# Redesigning a nanobody against ribosomal protein uL22

The target is large ribosomal subunit protein uL22: MSKVLIVAKGMGLKSTPSKLNLVADLIRGKDVSVAMMYLKFCRKKSAGYISKVLKSAVANAQANYNIDLDNLYVKEVLVGKSFSLRRIHARARGKACRVYKHYGNVIIKLFERI

The starting nanobody, numbered sequentially along its chain: QVQLVESGGGLVQAGGSLRLSCAASGFLSDNNFWHWYRQAPGKEREWVAAILTSDGLTHYADSVKGRFTISRDNAKNTVYLQMNSLKPEDTAVYYCNVVVQERDGGLGKYWGQGTQVTVSS

Computed backbone of the complex, before any changes:
Amino acid sequence: MSKVLIVAKGMGLKSTPSKLNLVADLIRGKDVSVAMMYLKFCRKKSAGYISKVLKSAVANAQANYNIDLDNLYVKEVLVGKSFSLRRIHARARGKACRVYKHYGNVIIKLFERI
Amino acid sequence: QVQLVESGGGLVQAGGSLRLSCAASGFLSDNNFWHWYRQAPGKEREWVAAILTSDGLTHYADSVKGRFTISRDNAKNTVYLQMNSLKPEDTAVYYCNVVVQERDGGLGKYWGQGTQVTVSS
């Protein structure tokens, strides 16, 4: 049987690539069911973002290829920088400071186990 | 700091049963994620089963579904692997692993020393 690749992307996520990658490491190479258990276990904000991307990939696999959740595994999780927004926040009268807001991208690739 | 000790391994005939235990020393919160792994001679370590203690959710490798059951002691800090209908292919060193959320926000991963399971034909 040919190997089916399912891809889902989360772009412009409000989390640093470093924080996203820490969570991504938990699920790399795991069966999807185990990966979902890791994301439920992990109470970090980035786990919520990655969980949504993973669920989207699973929904695509089920809808487009009728693949059972138990036959999917996380082949790759790619984490990259999206953009950073420099914000000026007033702190004291007549003064401002810079605040950087970082955004990251996550790409999850699932394969069907044969 | 958490230390894990596996027990319950041994020699058993095909079709038989064993129950492995993994006891943790030290305190664990109610949010931890337990795994059993195994490693046969000359093979890479293989994931076997997992249990998430917060809600009791479990998952099993296809090779053991219907034969193995992971569970935990209601009293605390001990996880079991009930292995039924054992096959020679189940021969391996079995390791338990726990993933915990530490106070500094990081994750701690702790491993036991392993217990040998040998299934004779």
């Amino acid at each position: 049987m040919s190997k089916v690749l399912i891809v889902a992307k989360g772009m412009g996520l409000k989390s640093t690539p470093s924080k996203l990658n820490l969570v991504a490491d938990l699920i790399r190479g795991k069966d999807v069911s185990v990966a979902m258990m890791y994301l439920k276990f992990c109470r970090k904000k980035s786990a919520g973002y990655i969980s949504k991307v993973l669920k989207s990939a699973v929904a695509n696999a089920q809808a487009n290829y009728n693949i059972d959740l138990d036959n999917l595994y996380v082949k790759e999780v790619l984490v990259g920088k999206s953009f950073s927004l420099r914000r000026i926040h007033a702190r004291a009268r007549g003064k401002a400071c810079r605040v950087y807001k970082h955004y990251g991208n996550v790409i999850i690739k699932l394969f069907e186990r044969i | 700091q958490v230390q894990l000790v596996e027990s319950g391994g041994g020699l058993v005939q095909a079709g038989g049963s064993l129950r492995l235990s993994c006891a943790a020393s030290g305190f664990l919160s109610d949010n931890n994620f337990w795994h059993w792994y195994r490693q046969a001679p000359g093979k890479e370590r293989e994931w076997v089963a997992a249990i998430l203690t917060s809600d009791g959710l479990t998952h099993y490798a296809d090779s053991v579904k219907g034969r193995f059951t992971i569970s935990r002691d209601n009293a605390k800090n001990t996880v079991y692997l009930q292995m039924n209908s054992l096959k020679p292919e189940d021969t391996a060193v079995y390791y338990c692993n726990v993933v915990v959320q530490e106070r500094d926000g990081g994750l701690g991963k702790y491993w036991g020393q392993g217990t040998q399971v040998t299934v004779s034909s």

All structures and binding outcomes below are computed predictions, and none has been measured.

## L57G, T58V and Q101K

In the nanobody's CDR2, L57 rests against target M37 and T58 grazes it, while Q101 in CDR3 skims target F41 and R43. What happens with L57G, T58V and Q101K?

The modelled interface deteriorates sharply, and the starting design remains the current lead. The candidate has no reliable placement on the target. Losing leucine's nonpolar contact may contribute, but the three effects cannot be separated.

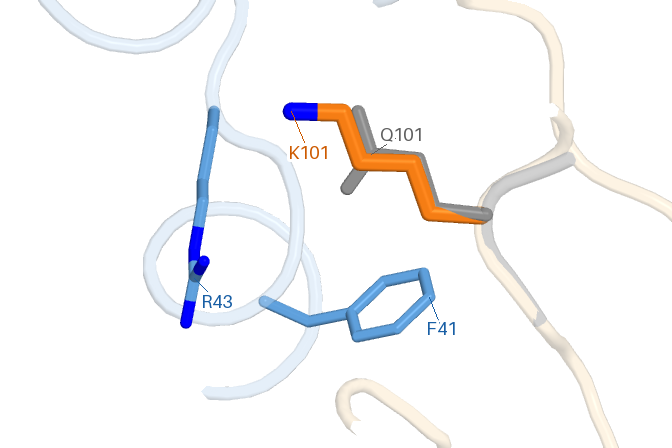
Q101K laid onto the earlier design's pose, with the old side chain gray, the new one orange, and target F41 and R43 blue. These views use one predicted model apiece and draw its polar contacts as dashes; the text follows the consensus of the predictions, so the two can differ.

## F33L, H35L and Q101R

In CDR1, F33 lies against target M37, Y38 and F41, and H35 against Y38. How do F33L and H35L fare alongside Q101R, at the lightly engaged CDR3 position?

The modelled interface improves, and this candidate becomes the current lead. Binder L33 keeps all three partners, while L35 only brushes target V34 and Y38. Binder R101 hydrogen-bonds to the backbone of target F41 and lies against F41 and R43, despite sharing R43's positive charge. Arginine's reach or the leucines' fit could explain the gain.

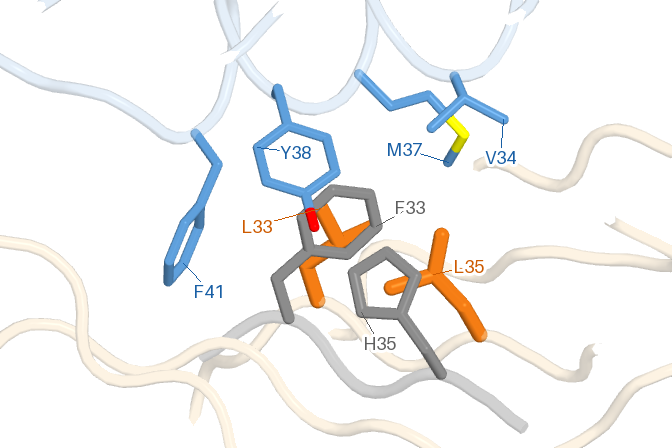
F33L and H35L with target V34, M37, Y38 and F41.

## A50V and L107I

A50 in CDR2 contacts target M37, and L107 in CDR3 contacts target L26 and F41. Do the conservative replacements A50V and L107I matter?

The pair is predicted to be neutral and is not kept. Both new side chains retain those partners, and binder R101 shifts its hydrogen bond to the backbone of target C42. Similar nonpolar groups seem able to do the same job here.

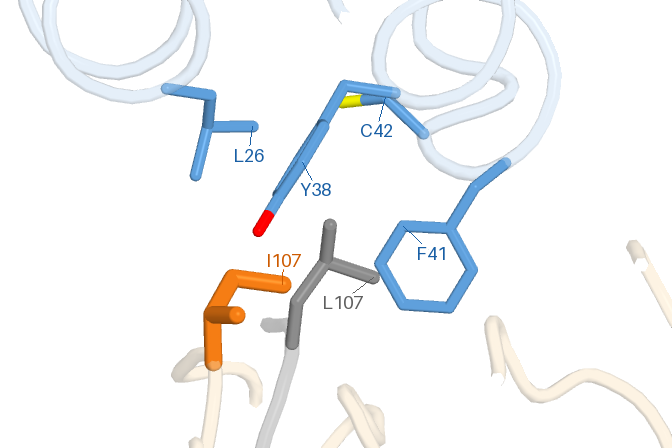
L107I among target L26, Y38, F41 and C42.

## L33F, V99M and G105Y

Binder L33 touches target M37, Y38 and F41. In CDR3, V99 shares the latter two partners and G105 grazes target K44. What does enlarging all three through L33F, V99M and G105Y do?

It is predicted to be strongly deleterious, and no dependable complex emerges. Crowding around target F41 is plausible, as is the loss of a loop shape that glycine allows.

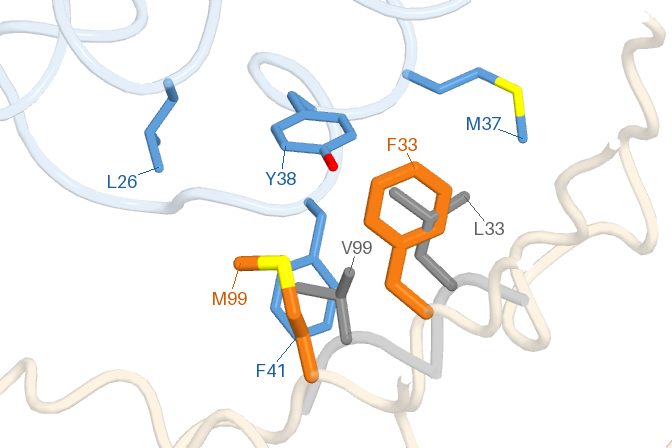
L33F and V99M with target L26, M37, Y38 and F41.

## N31G and R101K

N31 in CDR1 skims target F41, while binder R101 bonds to that residue's backbone and leans on target F41 and R43. How do N31G and R101K compare?

The modelled interface deteriorates. Lysine keeps the hydrogen bond but no longer nestles against target R43, although their like charges stay close, and binder L52 loses target M37. Arginine's flat tip may fit better, though extra flexibility at binder G31 could also matter.

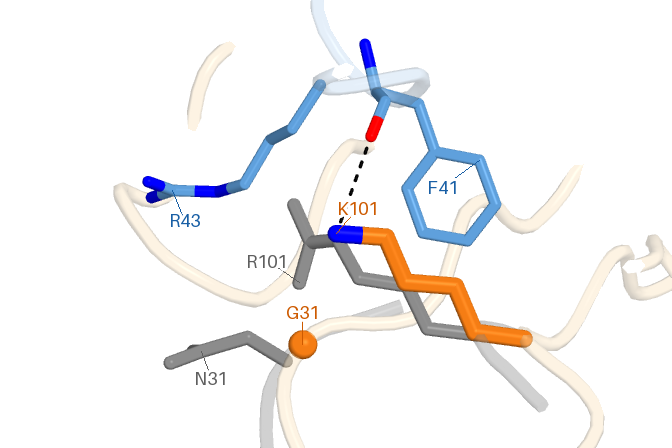
R101K and N31G near target F41 and R43.

## D55L and R101S

D55 in CDR2 forms a salt bridge with target K40, and binder R101 engages target F41 and R43. What follows from D55L with R101S?

A large deterioration of the modelled interface follows, leaving the nanobody's position uncertain. Leucine cannot form a salt bridge and serine lacks arginine's reach, so either could be responsible.

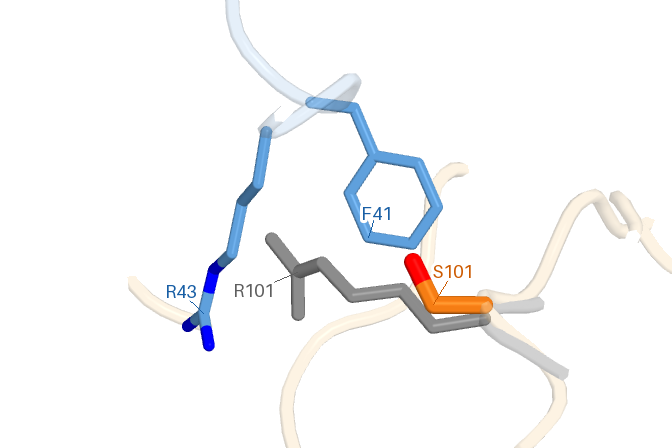
R101S laid onto the earlier design's pose, beside target F41 and R43.

## D55Y and K109M

Binder D55 pairs with target K40, while K109 in CDR3 rests on target Y38, near the similarly charged K30. What is the effect of removing both binder charges with D55Y and K109M?

The combination is predicted to be strongly deleterious. Binder M109 still meets target Y38, which gains contacts with binder L35 and Y37, but Y55 finds no lasting partner. The missing salt bridge is a likely cost.

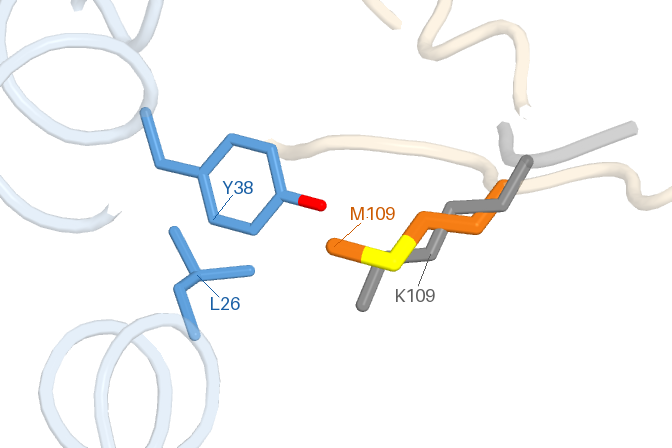
K109M beside target L26 and Y38.

## N97T and V100T

Within CDR3, N97 lightly touches target Y38, and V100 does the same with target F41. Where do N97T and V100T take the design?

The modelled interface deteriorates. Binder T97 has no stable contact, T100 still grazes target F41, and binder R101 loses both its hydrogen bond and its packing with F41. The replacements may act indirectly, by repositioning the loop.

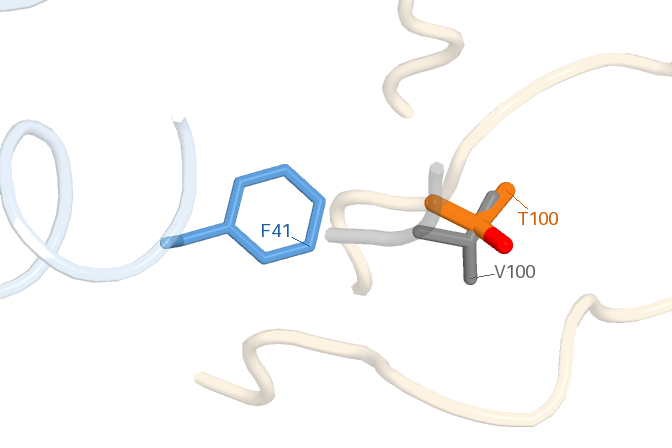
V100T near target F41.

## N31P and L57M

In the current lead, N31 skims target F41, and L57 only brushes target M37 and K40. What comes of N31P and L57M at these margins?

Together they are predicted to be highly deleterious, with no trustworthy arrangement of the two proteins. The faint original contacts do not explain this, although proline might distort CDR1.

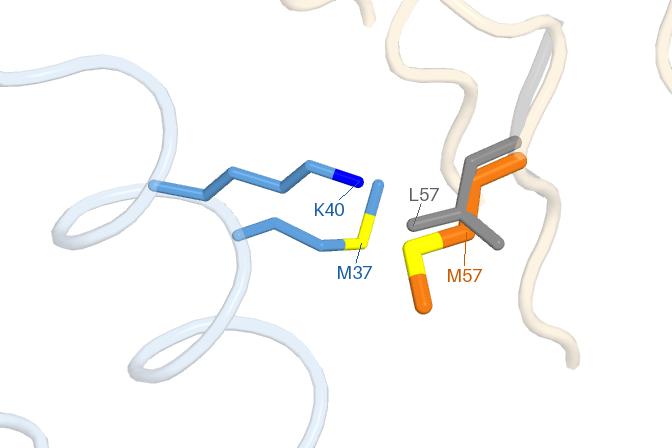
L57M beside target M37 and K40.

## N31F and L107M

Binder N31 sits at the edge of target F41, while binder L107 presses against target L26 and F41. How does the design respond to N31F and L107M?

Its modelled interface deteriorates greatly, and its contacts cannot be assigned with confidence. A new ring might crowd CDR1, or flexible methionine might fit less snugly than branched leucine or isoleucine.

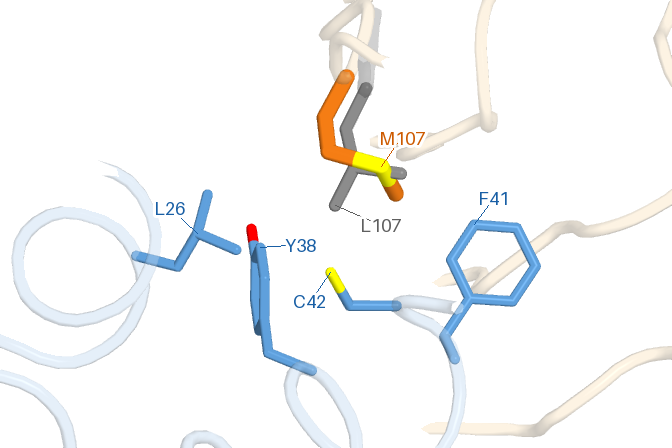
L107M laid onto the earlier design's pose, among target L26, Y38, F41 and C42.

## N32I, L35Y and L57T

Binder N32 grazes target F41, binder L35 target V34 and Y38, and binder L57 target M37 and K40. What do N32I, L35Y and L57T make of these light contacts?

The trio is predicted to be strongly deleterious and yields no convincing complex. Tyrosine may be too bulky at position 35, but the other replacements could equally be at fault.

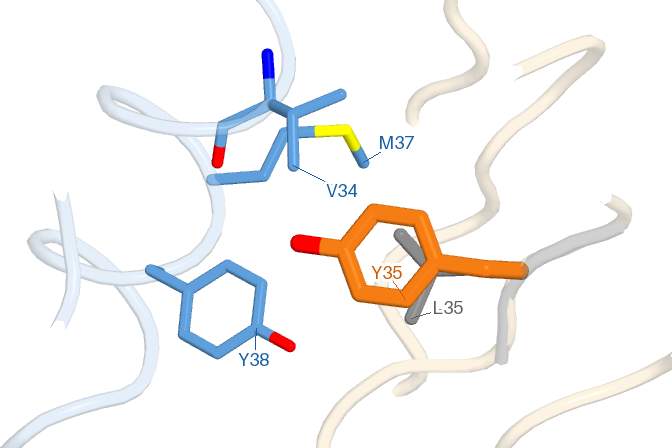
L35Y laid onto the earlier design's pose, with target V34, M37 and Y38.

## E102R and K109D

E102 in CDR3 has no persistent partner, while binder K109 lies on target Y38 near K30. What if E102R and K109D reverse both charges?

The modelled interface improves, making this the current lead. Binder R102 remains unengaged, and D109 only skims target Y38. Relief of repulsion from target K30 is a reasonable explanation. K109M also removed that charge, but the accompanying D55Y may have masked any benefit.

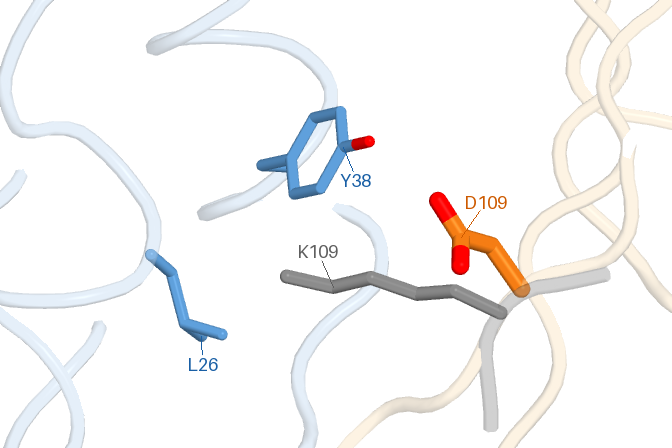
K109D beside target L26 and Y38.

## A50Y and G108D

Binder A50 touches target M37, and G108 in CDR3 makes no lasting contact. How do the larger side chains of A50Y and G108D fare?

They are predicted to be beneficial, and both enter the current lead. Binder Y50 spans target V34 and M37, binder L35 settles against target Y38, and binder H59 hydrogen-bonds to target S33, though a few other contacts lapse. Tyrosine probably covers more of the nonpolar surface than alanine or valine can. Binder D108 stays unengaged, but could contribute indirectly.

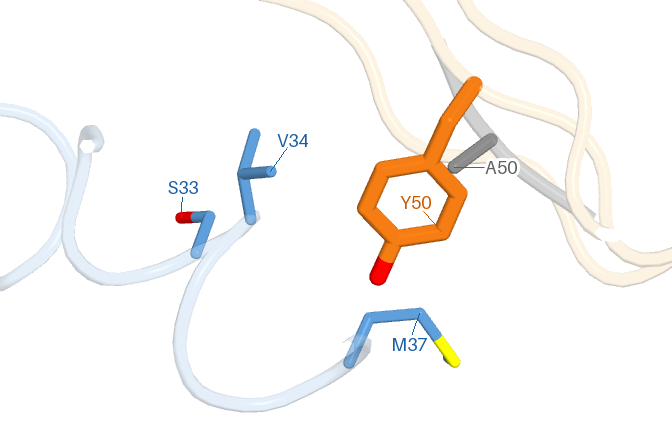
A50Y with target S33, V34 and M37.

## L33F, L35H and R101Q

Binder L33 and L35 now cover target V34, M37, Y38 and F41, and binder R101 bonds to F41's backbone. What happens when L33F, L35H and R101Q restore the starting residues?

The modelled interface deteriorates markedly. Binder F33 keeps the same partners, but H35 misses target V34 and Q101 lacks the backbone bond. Hydrogen bonds from binder H59 to target S33 and from binder N97 to target Y38 also vanish. This supports the earlier replacements as a group, without singling one out.

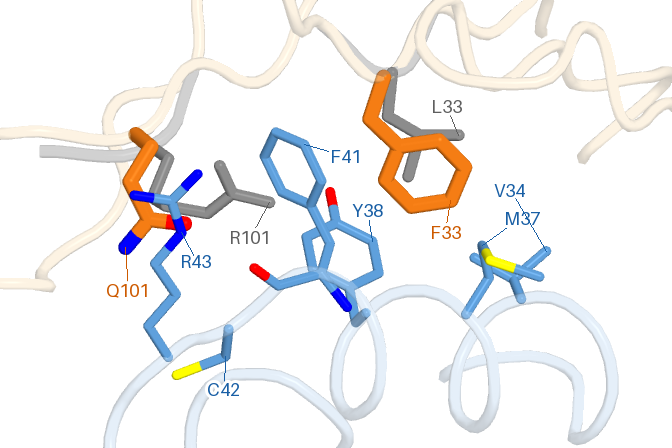
L33F and R101Q with target V34, M37, Y38, F41, C42 and R43.

## L33F and L107G

Binder L33 meets target M37, Y38 and F41, while binder L107 nestles among target L26, Y38, F41 and C42. What results from enlarging one and shrinking the other, through L33F and L107G?

The exchange is predicted to be severely deleterious, and the candidate cannot be placed reliably. Glycine probably leaves a nonpolar hollow unfilled, and phenylalanine may add to the cost.

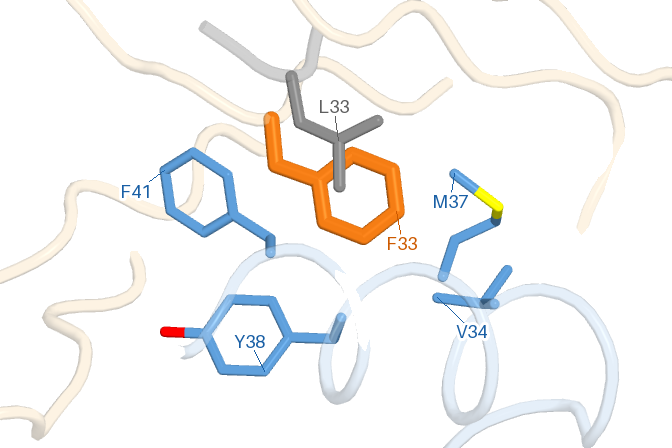
L33F with target V34, M37, Y38 and F41.

## L35Y and Y50R

Binder L35 contacts target V34 and Y38, and binder Y50 covers target V34 and M37. How does this patch take L35Y and Y50R?

Here the modelled interface deteriorates steeply. Of those target partners, Y35 retains only V34 and R50 only M37, while binder H59 loses its hydrogen bonds to target S33 and D70. Extra bulk and a charge on a nonpolar surface may displace neighbouring residues.

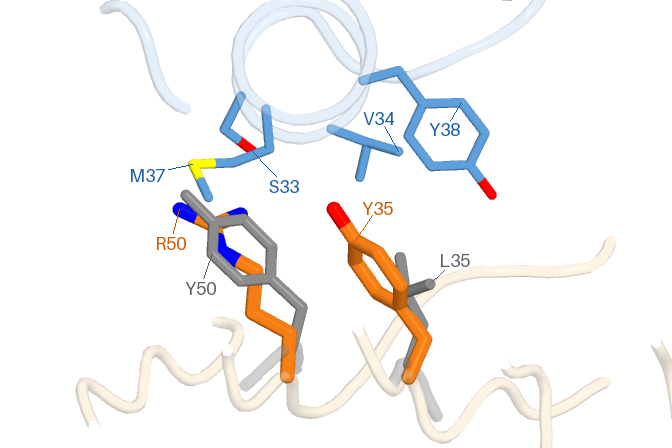
Y50R and L35Y with target S33, V34, M37 and Y38.

## S54G and R103E

Neither S54 in CDR2 nor R103 in CDR3 touches the target consistently. Do S54G and R103E make a difference?

The modelled interface is essentially unchanged, so the current lead stays. Both positions remain unengaged, which probably explains why even a charge reversal is tolerated.

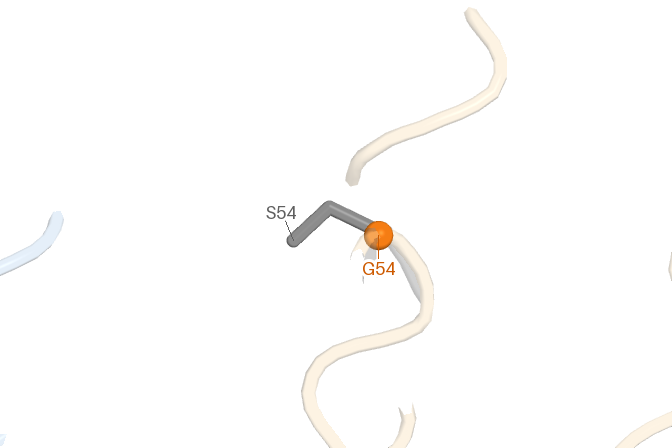
S54G, with no target residue near enough to draw.

## L35Y and G105H

Binder L35 lies against target V34 and Y38, and binder G105 now shares a backbone-to-backbone hydrogen bond with target R43. What do L35Y and G105H bring?

This pair is predicted to be strongly deleterious. Binder Y35 keeps both partners, but H105 loses the bond and merely brushes target C42, R43 and K44. Hydrogen bonds from binder H59 to target D70 and from binder N97 to target Y38 disappear too. The loop may need glycine's flexibility, though tyrosine's bulk is again a suspect.

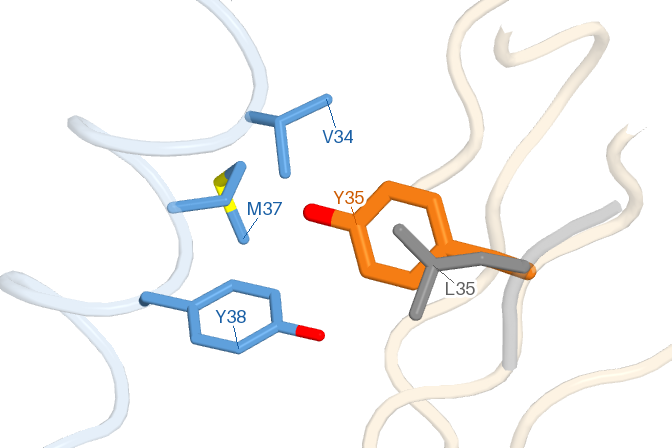
L35Y beside target V34, M37 and Y38.

## The resulting design and what uL22 asks of a binder

The best design overall carries F33L, H35L, A50Y, Q101R, E102R, G108D and K109D. Its modelled interface improves greatly on the starting one and is predicted with confidence.

Its sequence is: QVQLVESGGGLVQAGGSLRLSCAASGFLSDNNLWLWYRQAPGKEREWVAYILTSDGLTHYADSVKGRFTISRDNAKNTVYLQMNSLKPEDTAVYYCNVVVRRRDGGLDDYWGQGTQVTVSS

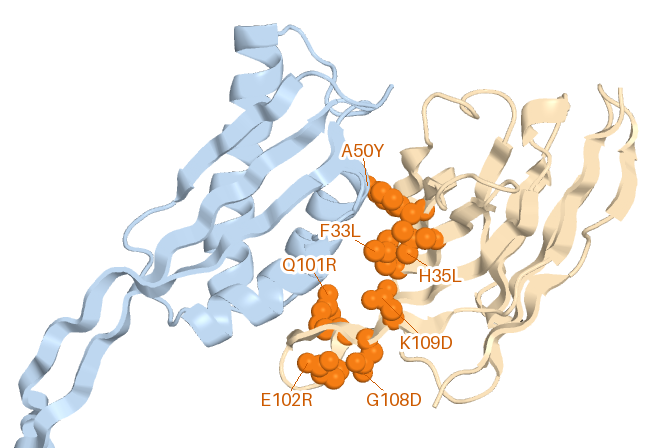
The whole final complex, with the target pale blue, the binder pale orange, and side chains that differ from the start as orange spheres.

The predictions favor nonpolar cover for the target's helical residues L26, V34, M37, Y38 and F41. The binder supplies it with leucines at 33, 35, 52 and 107, valine at 99, and the aromatic rings of Y50 and framework W47. Isoleucine also appears tolerable at 107.

Around that core, they favor well-placed polar groups. Binder R101 reaches the backbone of target F41, binder N97 and D109 hydrogen-bond to target Y38, and binder H59 bonds to target S33 and D70. Binder G105 pairs with the backbone of target R43, while binder K65 and D104 form salt bridges with target D70 and K44, respectively.

Because replacements always come in groups, the warnings are tentative. The predictions disfavor candidates that put phenylalanine at binder position 33, tyrosine at 35 or arginine at 50, and those that replace D55, enlarge G105 or strip away L107's side chain. Overall, they favor compact nonpolar side chains over the target's aromatic rings, a broad ring over its V34 and M37, and no positive charge beside its K30.